Designing a nanobody against thiol-disulfide oxidoreductase DCC

How can a binder cover a surface where nonpolar rings lie among charged and polar groups? It must bury the rings without stripping water from polar atoms that then find no partner. This is the problem posed by a site on thiol-disulfide oxidoreductase DCC from Gammaproteobacteria. All structures here are computed, and every gain or loss in binding is a prediction, not a measurement.

Target sequence: MGNNNKKTIKVYYNSACPVCNAGIKNQKSKMANCEIDWKDVHTQLGIHNEVSPDLEFVRKRLHAVNEKGEIKVGIEAFEVIWRHSPNEHWKAKLISLPIIKQISIFLYNTFAWFLYKWNLRKHHW

Starting nanobody: QVQLVESGGGLVQPGGSLRLSCAASRSLTSSTAAGWYRQAPGKERESVASHYSDGSTYYADSVKGRFTISRDNAKNTVYLQMNSLKPEDTAVYYCTTYYPRDDDLSWGQGTQVTVSS

This is the structural model for those sequences.
Amino acid sequence: MGNNNKKTIKVYYNSACPVCNAGIKNQKSKMANCEIDWKDVHTQLGIHNEVSPDLEFVRKRLHAVNEKGEIKVGIEAFEVIWRHSPNEHWKAKLISLPIIKQISIFLYNTFAWFLYKWNLRKHHW
Amino acid sequence: QVQLVESGGGLVQPGGSLRLSCAASRSLTSSTAAGWYRQAPGKERESVASHYSDGSTYYADSVKGRFTISRDNAKNTVYLQMNSLKPEDTAVYYCTTYYPRDDDLSWGQGTQVTVSS
Repeated sequence: MGNNNKKTIKVYYNSACPVCNAGIKNQKSKMANCEIDWKDVHTQLGIHNEVSPDLEFVRKRLHAVNEKGEIKVGIEAFEVIWRHSPNEHWKAKLISLPIIKQISIFLYNTFAWFLYKWNLRKHHW
Repeated sequence: QVQLVESGGGLVQPGGSLRLSCAASRSLTSSTAAGWYRQAPGKERESVASHYSDGSTYYADSVKGRFTISRDNAKNTVYLQMNSLKPEDTAVYYCTTYYPRDDDLSWGQGTQVTVSS
């Protein structure tokens, strides 16, 4: 039997990015006993292949697999996480609104681009 | 968004061969990675093979030595040659490409491969 307590979503992150790793550690503290399988593409060689053929894309953007097995990237991956965080459901609802979603996509992708460039300059991987 | 159309799937006996094709609507010379994934009924999607722009390849352990990924940039097509097929290879096979300039990760609709006596 043993399998009935399986995690329902998966999140793929890059611990080699100090900012990203700190954000994930903080998020984990909010979600103790949650249904998320956290997958670190830095320490688990090849694990990124579950969601992307290109490792660098997973380093550039957060990836998640939702309850339906759908791959979500960037701000949509955060929406998946927040729906499973007890006190953050309101964030998931907020970024699901059409205008707010588009603004959030732009802001997240811009921030993620600068962060990725910074990590490359620092040779974190 | 890039359109990917898979073909070449079908029913084949164990030990047989199939060649899957994935036609891309955008030039593959702009893509850093292309690959094949598969999903069997009741299982999670898994990576099968990837072909990178530097010419390197990745293969899942379950298919090494039996499957070969290649691409033809002139035809904008990625191929998966599948030899010595086993019933365990039965799945829907999906093509994917990544274009870094636009951060465009695209997936095809999939083609069914069935290996059965």

Numbering is sequential along each chain and follows no antibody scheme. The site centres on the target's loop of S52, P53 and D54, flanked by helical N49 and F57, with basic K60 and R61 further along. The nanobody meets it with all three binding loops (CDRs) and part of its framework. The starting design is the first running best, and each trial is built on and compared with the running best of that moment.

Trial 1. S50W/L105T is predicted to be harmful. In the running best, the binder's S50 in CDR2 only grazes target N49 and P53, while its L105 in CDR3 rests against target P53 and F57. Tryptophan may be too bulky, and threonine offers less nonpolar surface than leucine, but the variant has no reliable modelled pose to test either idea. It is dropped.

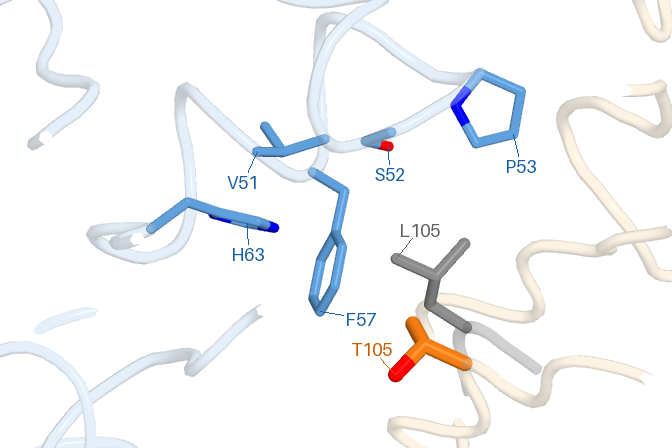
L105T overlaid on the earlier design's pose near target S52, P53 and F57, with the old side chain gray, the new one orange and target residues blue. Dashes in these pictures mark polar contacts in a single prediction; only those that persist from model to model count as bonds in the text.

Trial 2. S50A/D103Q is predicted to be damaging and is set aside. The binder's D103 in CDR3 lies against target F57 and forms salt bridges with target K60 and R61. Glutamine lacks the charge for those bridges, and alanine removes the hydroxyl at binder position 50. With the binding geometry uncertain, either loss could be responsible.

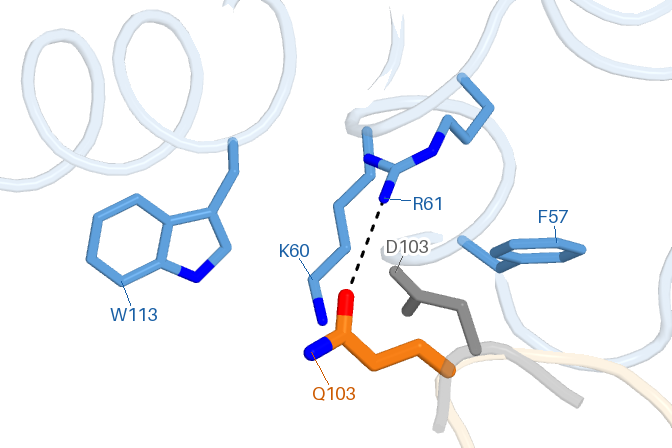
D103Q with target F57, K60 and R61.

Trial 3. Y58D/D103E is predicted to be very harmful. The binder's Y58 in CDR2 had leaned on target N49, a contact that a short aspartate would struggle to keep. Glutamate preserves the charge at binder position 103 but holds it one carbon further out. No dependable pose emerges to separate these effects, and neither substitution is kept.

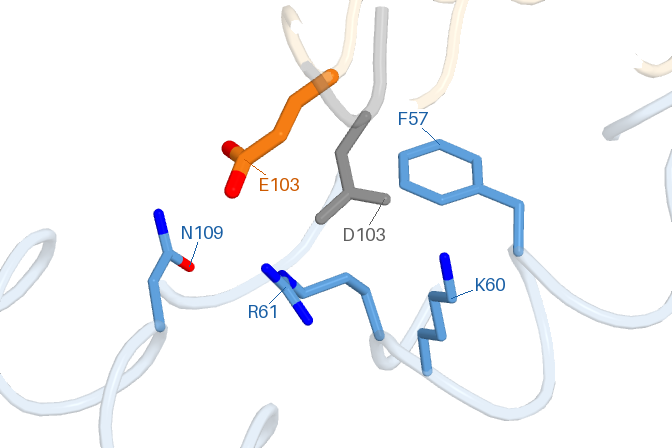
D103E overlaid on the earlier design's pose, with target F57, K60 and R61.

Trial 4. S50N is predicted to be tolerated, with essentially no change. Where the binder's serine made only glancing contact, asparagine hydrogen-bonds to target N49 and lies against target P53. The new bond may merely repay the cost of taking an amide out of water. The running best keeps its serine.

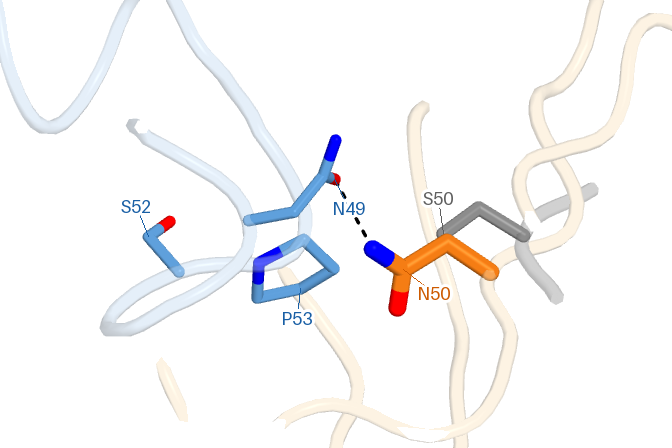
S50N with target N49, S52 and P53.

Trial 5. For Y52F/L105P, the predicted effect is severely damaging. Phenylalanine lacks the hydroxyl with which the binder's Y52, in CDR2, could bond to the backbone of target P53. Proline replaces the leucine covering target P53 and F57 and also restricts the CDR3 backbone. The variant cannot be placed confidently, so the cause stays open and the pair is discarded.

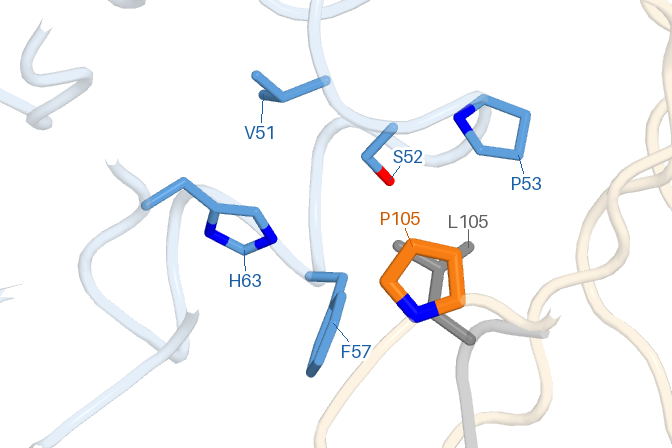
L105P overlaid on the earlier design's pose, with target S52, P53 and F57.

Trial 6. Y52G/Y98K is predicted to be highly advantageous. The binder's G52 makes no lasting contact, so the bond to the target's P53 backbone is evidently dispensable. In CDR3, K98 lies against target D54 and F57 as tyrosine did, but gives up a hydrogen bond to target K60. Elsewhere, binder S50 now bonds to target N49 and meets P53, while binder D103 loses its bridge to target K60 and binder L105 leaves target F57. A positive charge near the target's acidic D54 may help, although no salt bridge appears, and so may the room left by glycine. The pair shares the credit and becomes the running best.

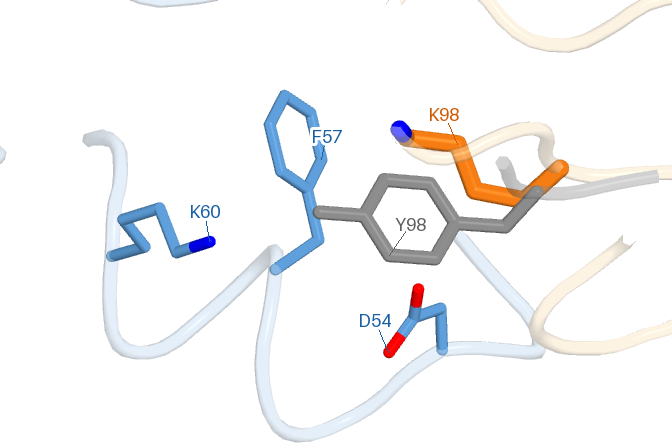
Y98K with target D54, F57 and K60.

Trial 7. T96L is predicted to be strongly harmful. Both the old and new residues, at the base of the binder's CDR3, touch target P53, but their surroundings differ. Binder L105 moves from target P53 to V73, and binder D103 leaves target F57. New framework contacts with target N49 and V51 do not compensate. The larger side chain probably crowds the proline and displaces CDR3, so T96 stays.

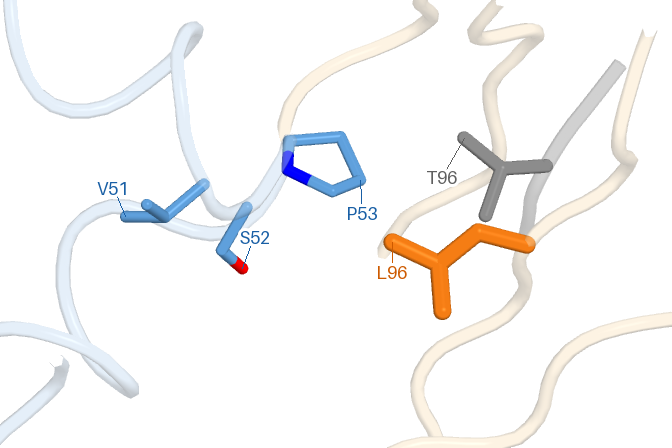
T96L with target V51, S52 and P53.

Trial 8. A34L is predicted to be helpful. This position in the binder's CDR1 only skims target P53, before and after. Meanwhile binder L105 regains target F57, binder D103 loses it, and binder T32 gives up a hydrogen bond to target D54. These exchanges do not clearly explain the gain, though leucine may act indirectly by settling the binder's loops. L34 joins the running best.

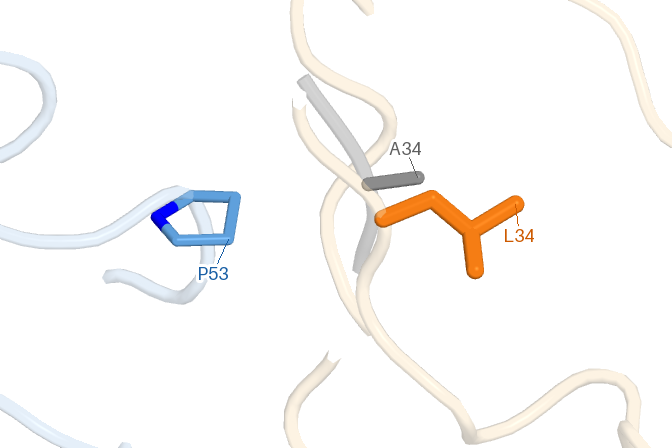
A34L with target P53.

Trial 9. T96M/K98M is predicted to be very damaging. The binder's M96 touches target S52 as well as P53, and M98 keeps lysine's contacts with target D54 and F57 without its charge. Binder L105 again shifts to target V73, leaving S52 and P53, and binder Y37 no longer rests on target N49. The resemblance to trial 7 suggests crowding at position 96, but the lost charge may also matter. Neither methionine is retained.

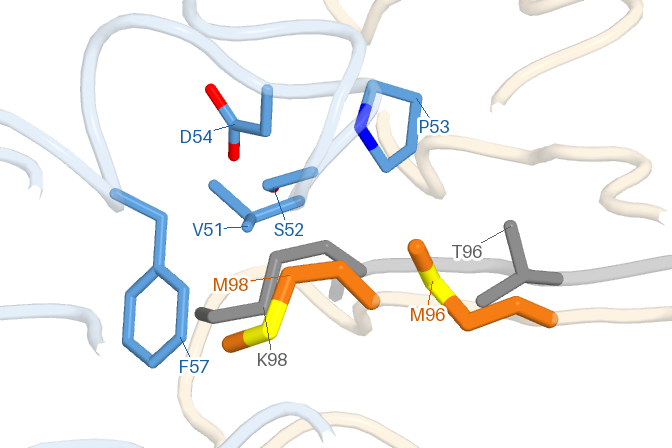
T96M and K98M with target S52, P53, D54 and F57.

Trial 10. The prediction for G35W/H51V is a severely harmful change. The binder's G35 in CDR1 sits just within reach of target P53, whereas its H51 in CDR2 has no persistent target contact. An indole ring might collide with the proline, and valine might disturb the binder's own packing. No trustworthy pose is available to decide, and the running best stands.

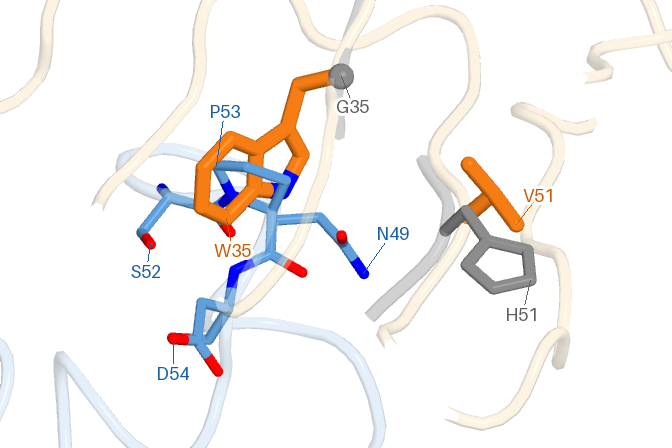
G35W and H51V overlaid on the earlier design's pose, with target N49, S52, P53 and D54.

Trial 11. G52L/K98F is predicted to be highly damaging and is not adopted. Leucine adds bulk where the binder's glycine lies at the edge of target P53, and phenylalanine puts an uncharged ring where lysine met target D54 and F57. Together they may undo what trial 6 achieved, but the variant's placement is too uncertain to show how.

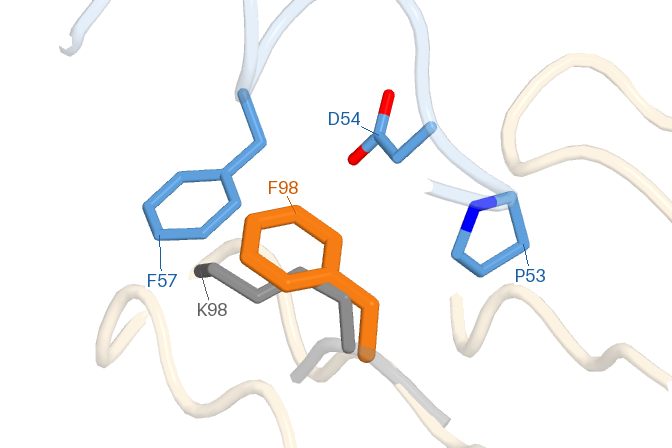
K98F with target P53, D54 and F57.

Trial 12. S53T/L105D is predicted to be advantageous. In CDR2, the binder's S53 had hydrogen-bonded to target D54, whereas T53 only brushes target D54 and E56. The binder's D105 gives up leucine's contact with target P53, stays against S52 and F57, and adds a hydrogen bond to S52. Binder R45 also gains a bond to the backbone of target G69, and the backbone of binder D103 gains one to target R61. Aspartate plausibly gives the target's serine a polar partner that leucine could not, though this trial does not isolate it. Both substitutions enter the running best.

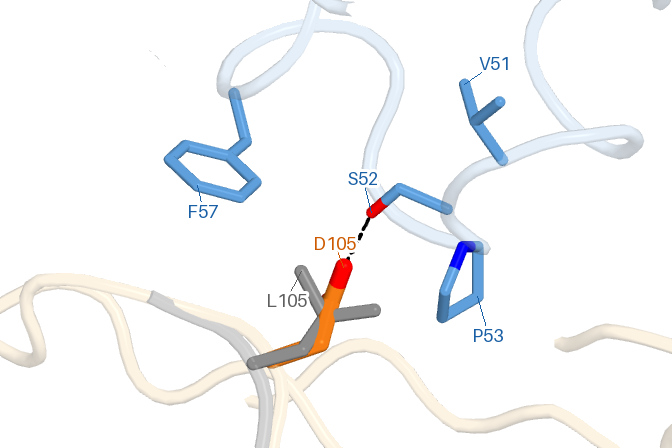
L105D with target S52, P53 and F57.

Trial 13. K98Y/D105L is predicted to be strongly damaging. These restored starting residues recover their old contacts: binder Y98 bonds to target K60, and binder L105 covers target P53 and F57. Binder T53 even gains hydrogen bonds to target D54. However, the bond to target S52 from position 105 disappears, as do binder Y37's contact with target P53 and binder D103's backbone bond to target R61. The charged pair appears to suit this surface better, and it stays.

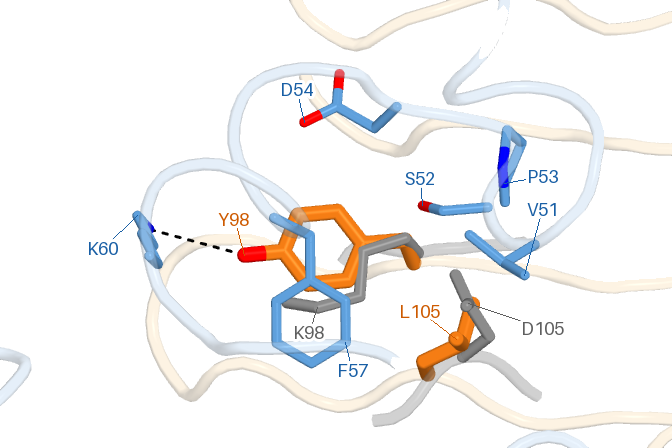
K98Y and D105L with target S52, P53, D54, F57 and K60.

Trial 14. On its own, D105S is predicted to be harmful. The binder's serine scarcely reaches target S52 and F57, and the hydrogen bond to S52 is lost. Binder R45 also releases the backbone of target G69, while binder S47 gains a bond to that of target N49. Polarity alone seems insufficient, and aspartate's reach or charge probably matters. D105 remains.

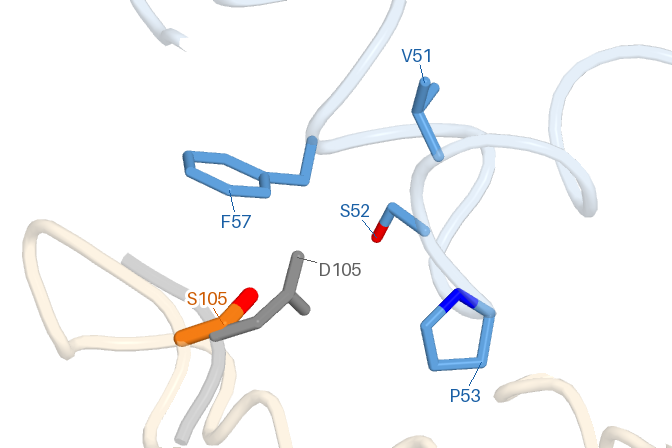
D105S with target S52, P53 and F57.

Trial 15. A33V/D105V is predicted to be very harmful. In CDR1, the binder's V33 touches target P53 and D54 just as alanine did. Its V105 lies against target P53 and F57 but cannot bond to S52 through its side chain, and binder T96 loses target P53. The missing bond fits trials 13 and 14, although extra bulk at position 33 may contribute. The running best is unchanged.

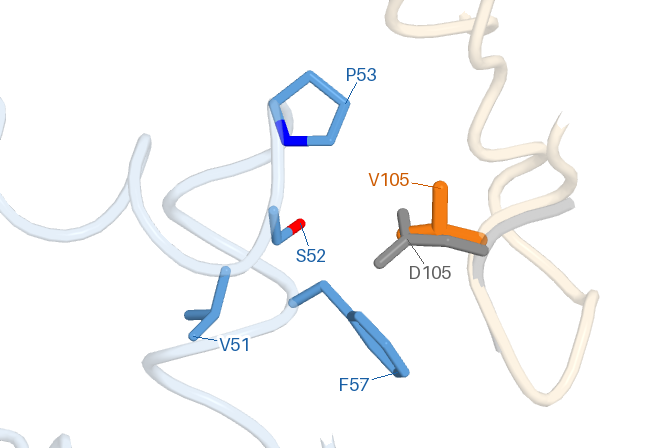
D105V with target S52, P53 and F57.

The best design overall comes from trial 12 and carries A34L/Y52G/S53T/Y98K/L105D. It is predicted to bind far better than the start, with a confidently modelled interface.

Final nanobody: QVQLVESGGGLVQPGGSLRLSCAASRSLTSSTALGWYRQAPGKERESVASHGTDGSTYYADSVKGRFTISRDNAKNTVYLQMNSLKPEDTAVYYCTTKYPRDDDDSWGQGTQVTVSS

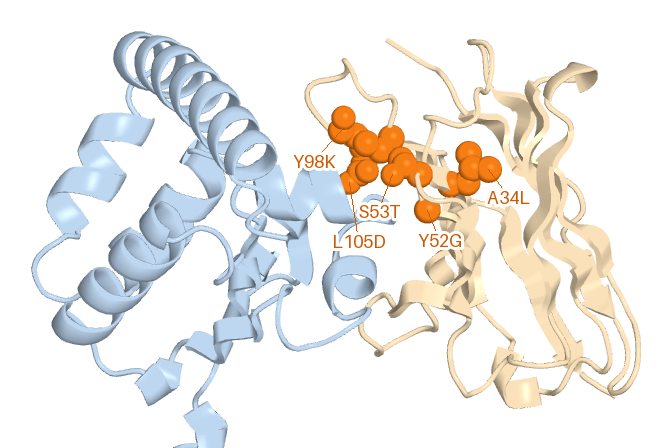
The whole final complex, with the target pale blue, the binder pale orange and side chains that differ from the start as orange spheres.

The predictions favor a close fit around target P53, supplied by the binder's compact A33, S50 and T96 and its framework Y37. Binder Y37 also bonds to the backbone of target N49 and S52, while binder S47, S50 and Y58 surround N49. At the margins, binder E44 pairs with target K10, binder R45 bonds to the backbone of target G69, and binder R45 and W107 rest on target I71. These framework residues are never varied, so their importance is untested.

In CDR3, the predictions favor charged side chains that also pack: aspartate at binder position 105 against target S52 and F57, aspartate at 103 paired with target R61, and lysine at 98 against target D54 and F57. The cases for D103 and for K98 with G52 rest on paired substitutions, whereas those for T96, L34 and D105 have support from single ones. The changes to avoid are larger side chains at binder position 96, loss of the carboxylate at 105 and, less certainly, tryptophan at 35 or 50 beside the target's proline. An added contact is not in itself a predicted gain, especially when neighbouring contacts are lost in exchange.